# Binder design against a YezG family immunity protein from Pedobacter

Target, the Pedobacter YezG family immunity protein: MDIINNLIEEIGQTVFDNVPVDDWSKILLEASVLSTYVELTVTYYVEEKIGKSFDPNYENAPEEKEVDNLLIQLRNEMYKLSPGKGAWYNVEMIVAESGDFEIKYDYDNRPNFEMEPEDDEFVIDNEEFPRDAEATPAWLKEILNK

Starting minibinder, the first reference: MIFENEYVTVEIITRPRKDGKPLIIIDIMLKDDKKRIRIVAEPEDFEETLERVKEFAREVLEENQ

All structures and outcomes here were computed, and none was measured in an assay.

## 1. Phe56 to Lys

With Phe56 swapped to Lys, predicted binding weakened. In the binder's helix, the Phe ring had rested against the target's Glu114 and Met115. The variant could not be confidently placed on the target, so its contacts were unknown. Lys might have suited the Glu, but it was probably a poor substitute for a ring beside Met.

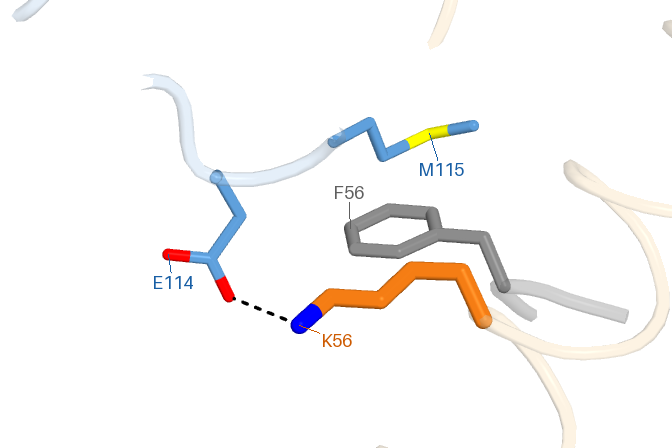
Phe56 to Lys beside target Glu114 and Met115, with the old side chain gray, the new one orange and target residues blue. These views use one predicted model apiece and draw its polar contacts as dashes; the text goes by what most predictions agree on, which may be fewer bonds.

## 2. Lys35 to Tyr

In comparison to the reference, the binder carrying Lys35 to Tyr showed a large loss of predicted affinity. Lys35, on the binder's fourth strand, had formed salt bridges with target Glu39 and Glu114. No reliable complex emerged with Tyr, whose broad, rigid ring may not have fitted between those residues.

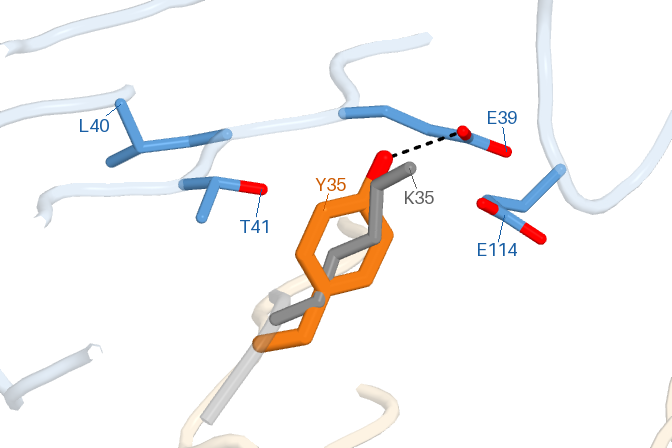
Lys35 to Tyr with target Glu39, Leu40, Thr41 and Glu114.

## 3. Val53 to Leu

Here Val53 to Leu sharply lowered predicted binding. Val53 had packed from the binder's helix against target Met115, and the variant's binding mode was uncertain. Both side chains are hydrophobic, which suggested a problem of shape: the longer Leu may have crowded a snug site.

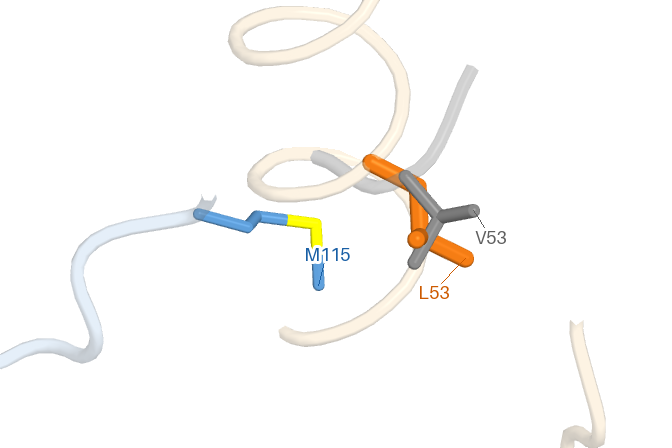
Val53 to Leu beside target Met115.

## 4. Met29 to Leu

Following the swap of Met29 to Leu, the binder was predicted to bind about as strongly as before. Neither side chain made a lasting target contact from this spot on the third strand, consistent with the neutral result. The starting design remained the reference.

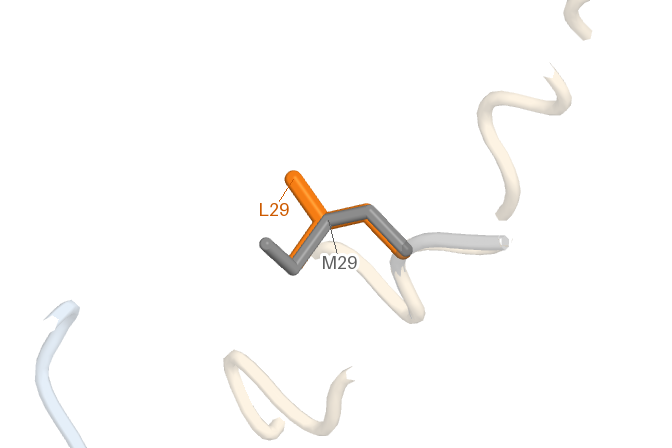
Met29 to Leu, with no target residue close enough to draw.

## 5. Lys34 to Leu

With Lys34 changed to Leu, predicted binding improved. On the fourth strand, both side chains lay against Ser53 and Phe54 in a target loop, and a hydrophobic group plausibly suited the Phe better than a charged one.

Nearby charges also rearranged. Binder Arg36 gained a salt bridge to target Asp68, binder Arg38 lost its bridges to Glu63 and Asp68, and binder Asp27 came near the like-charged target Glu66. This variant became the reference.

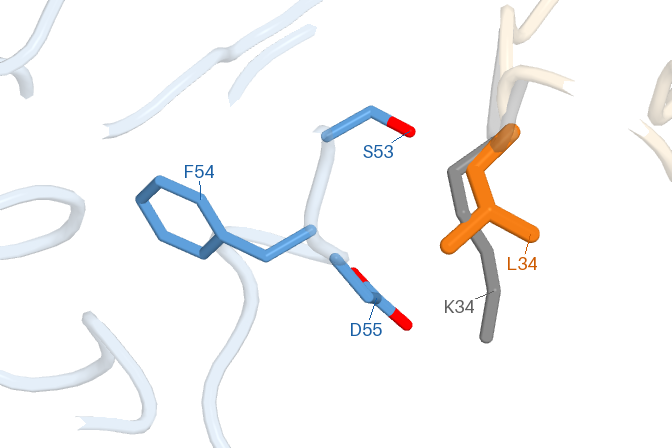
Lys34 to Leu with target Ser53, Phe54 and Asp55.

## 6. Ile37 to Lys and Phe56 to Tyr

Compared with the reference, the binder carrying Ile37 to Lys and Phe56 to Tyr showed a large drop in predicted affinity. Ile37, on the fourth strand, had packed against target Tyr37 and Glu39, and Phe56 against target Glu114 and Met115. The variant had no dependable placement. Both swaps added polarity at packing sites, but this pair alone could not show which mattered.

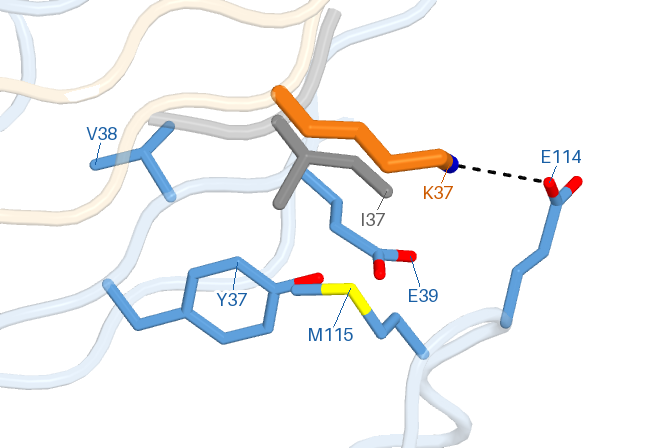
Ile37 to Lys with target Tyr37, Val38, Glu39, Glu114 and Met115.

## 7. Arg36 to Tyr

Here Arg36 to Tyr kept predicted binding about steady. This fourth-strand position retained its backbone hydrogen bond with target Leu40. The side chain gave up salt bridges to target Glu66 and Asp68 and leaned on Asp55 instead. Binder Arg38 regained its bridges to Glu63 and Asp68, perhaps compensating, although binder Asp27 also approached Asp68. The reference kept Arg36.

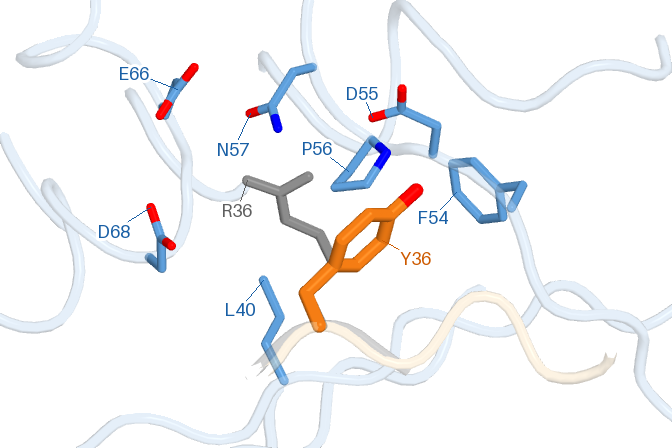
Arg36 to Tyr with target Leu40, Phe54, Asp55, Asn57, Glu66 and Asp68.

## 8. Ile37 to Leu and Ile39 to Thr

Following Ile37 to Leu and Ile39 to Thr, both on the fourth strand, the binder was predicted to bind more weakly. Leu37 still touched target Tyr37 and Glu39. Thr39 stayed against Tyr37 and hydrogen-bonded to the backbone of target Thr36, but no longer reached Met115.

Binder Ile28 picked up contact with Met115, while binder Val40 lost its packing against Thr36. Poorer hydrophobic packing was a plausible cause, though neither swap was tested alone.

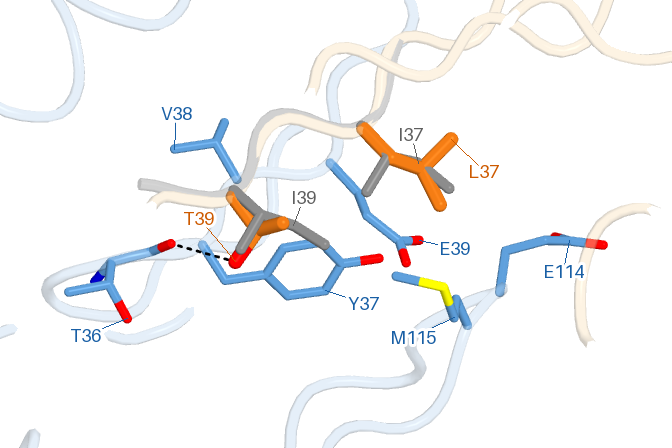
Ile37 to Leu and Ile39 to Thr with target Thr36, Tyr37, Val38, Glu39, Glu114 and Met115.

## 9. Glu48 to Arg

With Glu48 replaced by Arg, predicted binding held roughly steady. The swap, in the binder's helix, turned a like-charge approach to target Glu118 into a salt bridge. That looked favorable, but water may have screened the pair enough to make it worth little. The swap was not kept.

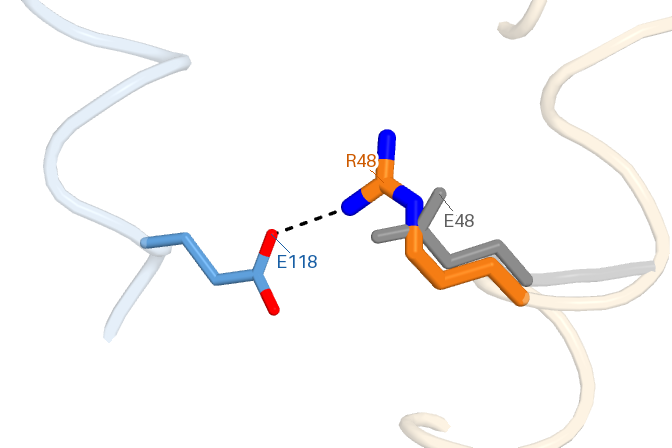
Glu48 to Arg beside target Glu118.

## 10. Leu30 to Asn

Relative to the reference, the binder carrying Leu30 to Asn showed a loss of predicted affinity. Leu30 had reached from the third strand to pack against target Glu114, whereas Asn made no persistent contact. Binder Arg52 also lost its salt bridge to target Glu118, although binder Arg38 gained one to Asp68. The small polar side chain probably filled this space less well.

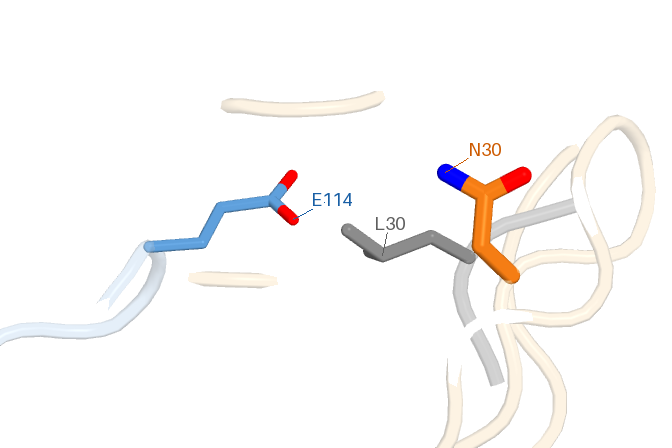
Leu30 to Asn beside target Glu114.

## 11. Leu30 to Ile

Here Leu30 to Ile left predicted binding essentially unchanged. Ile preserved the packing against target Glu114, suggesting that the exact branching mattered little when enough hydrocarbon was present. Leu stayed in the reference.

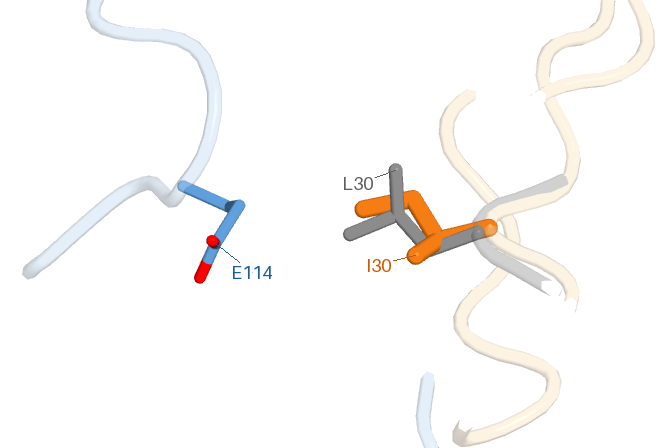
Leu30 to Ile beside target Glu114.

## 12. Leu30 to Gly

Following Leu30 to Gly, the binder was expected to hold the target more weakly. Removing the side chain ended its contact with target Glu114. Binder Lys35 settled against target Glu39 and Glu114, but binder Asp33 drew near the like-charged Glu114, and binder Leu34 lost touch with target Ser53. Gly, a poor strand former, may have loosened this region.

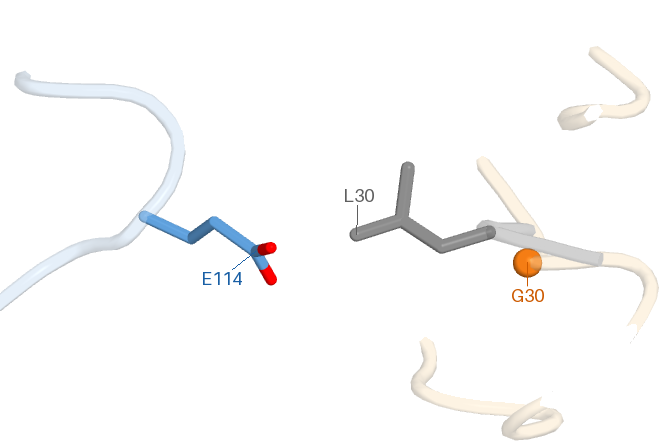
Leu30 to Gly beside target Glu114.

## 13. Ile37 to Lys

With Ile37 to Lys alone, predicted binding weakened greatly, and again no trustworthy complex was obtained. This swap was therefore enough to produce a loss like that of variant 6, leaving the effect of Tyr56 unknown. The packing of Ile against target Tyr37 and Glu39 apparently mattered more than any charge pairing Lys could offer.

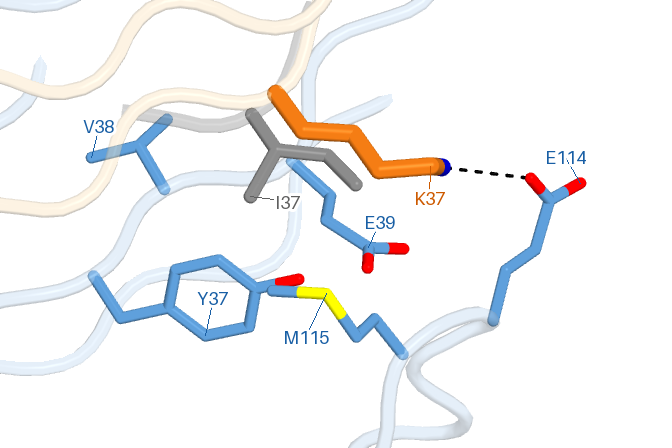
Ile37 to Lys with target Tyr37, Val38, Glu39, Glu114 and Met115.

## 14. Leu30 to Glu and Ile37 to Trp

Against the reference, the binder carrying Leu30 to Glu and Ile37 to Trp showed a steep fall in predicted affinity. Its position on the target was unresolved. Glu could have repelled target Glu114, where Leu had packed, and Trp could have overfilled the space by target Tyr37 and Glu39. Their effects could not be separated.

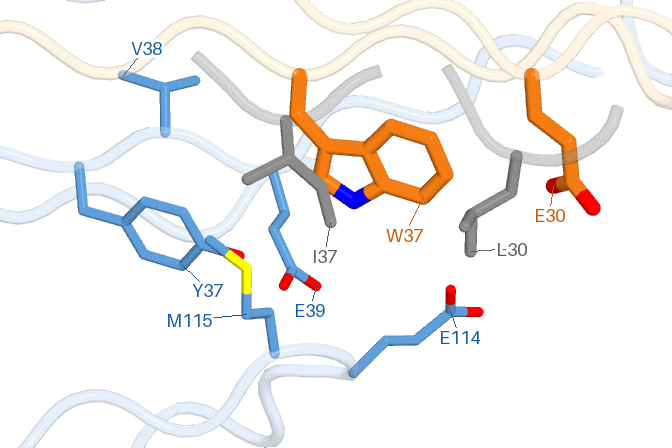
Ile37 to Trp and Leu30 to Glu with target Tyr37, Val38, Glu39, Glu114 and Met115.

## 15. Pro22 to Phe and Asp33 to Thr

Here Pro22 to Phe and Asp33 to Thr together raised predicted binding. Position 22, on the third strand, had no regular target contact before or after. Position 33, on the fourth, kept its backbone hydrogen bond to target Ser53, and binder Arg36 gained a salt bridge to target Asp55.

Phe and Thr both favor strands, and losing Asp removed a negative charge near an acidic target. Either effect might have helped, but neither swap could be credited alone. Both entered the reference.

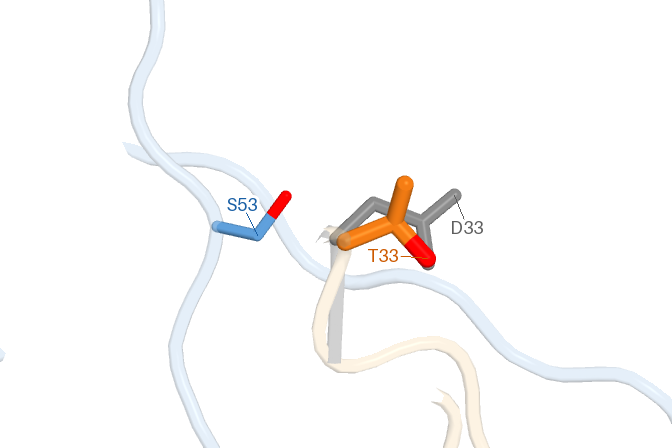
Asp33 to Thr beside target Ser53.

## 16. Lys35 to Leu

Following Lys35 to Leu, the binder was predicted to bind more strongly. The salt bridges to target Glu39 and Glu114 gave way to packing against the same residues. Binder Asp32 gained a backbone hydrogen bond to target Ser53, while binder Arg52 stopped packing against Glu118.

The charge at position 35 was thus dispensable. Together with the earlier Tyr swap, this suggested that fit mattered most, with Leu suiting the hydrocarbon stems of the glutamates. This variant became the reference.

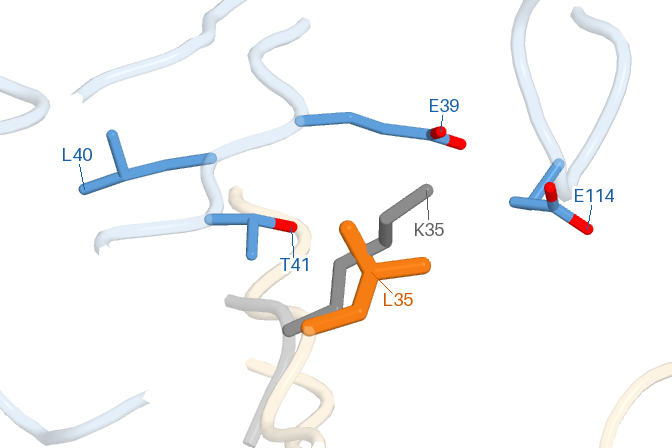
Lys35 to Leu with target Glu39, Leu40, Thr41 and Glu114.

## 17. Leu30 to Lys

With Leu30 swapped to Lys, predicted binding improved. By now Leu30 had no consistent target contact, and Lys made none either. Binder Arg15 lost a salt bridge to target Glu66, so the contacts did not explain the gain. Unlike Asn or Gly, Lys retains a long hydrocarbon segment, and its charge may have attracted the acidic target from a distance. The reference took on Lys30.

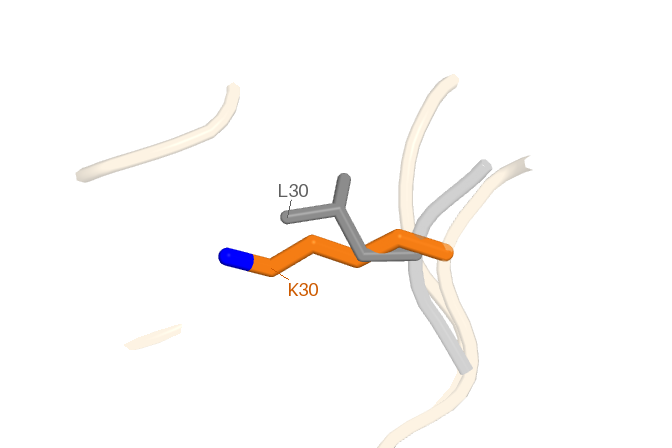
Leu30 to Lys, with no target residue close enough to draw.

## 18. Ile2 to Lys

In comparison to the reference, the binder carrying Ile2 to Lys showed no clear change in predicted affinity. Neither residue engaged the target from the first strand, so added positive charge did not appear to help everywhere. The swap was not kept.

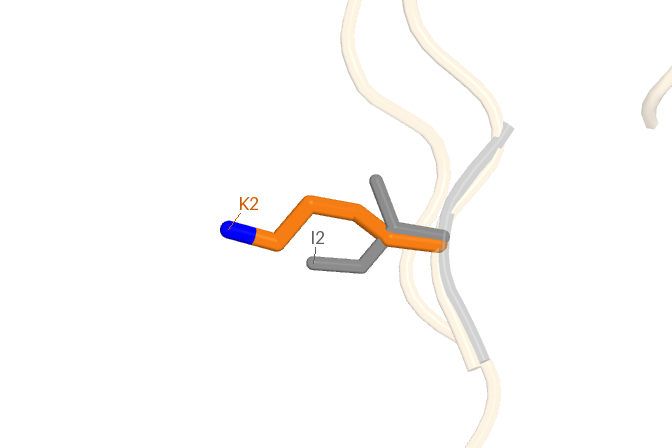
Ile2 to Lys, with no target residue close enough to draw.

## The final design and what the target favored

The best design was variant 17: MIFENEYVTVEIITRPRKDGKFLIIIDIMKKDTLLRIRIVAEPEDFEETLERVKEFAREVLEENQ

It carried Phe22, Lys30, Thr33, Leu34 and Leu35, had a confidently modelled interface, and was predicted to bind far better than the start.

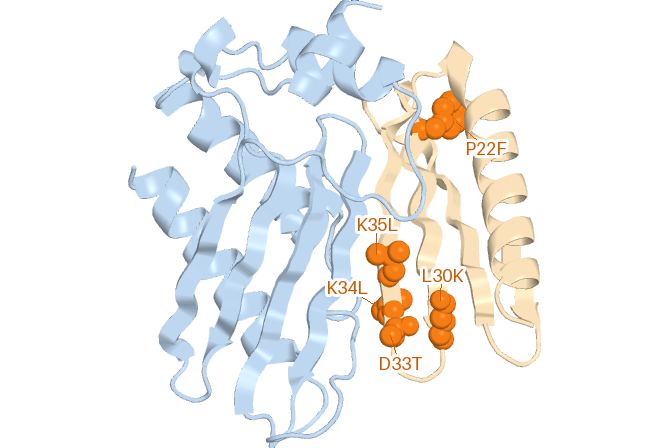
The final complex, with the target pale blue, the binder pale orange and side chains changed from the start as orange spheres.

The predictions favored a binder strand paired along the target's own, with the backbones of binder Arg36, Arg38 and Val40 hydrogen-bonded to target Leu40, Val38 and Thr36, respectively. Medium aliphatic side chains suited this strand: Leu34 against target Phe54, Leu35 against Glu39 and Glu114, and Ile37 and Ile39 against Tyr37. From the binder's helix, compact Val53 and aromatic Phe56 covered target Met115.

Arginines met the surrounding acids. Binder Arg38 paired with target Glu63, Glu66 and Asp68, Arg17 with Glu63, Arg36 with Asp55, and Arg52 with Glu118. Yet Arg36 was replaceable by Tyr, and a new salt bridge from position 48 brought no clear predicted gain. Position 30 favored a substantial side chain, with Lys preferred once direct contact had gone.

The predictions argued against Lys at binder positions 37 and 56, Tyr at 35, Leu at 53, and Asn or Gly at 30. Although this target surface was acidic, they favored close hydrophobic fit at the packing sites and positive charge around them.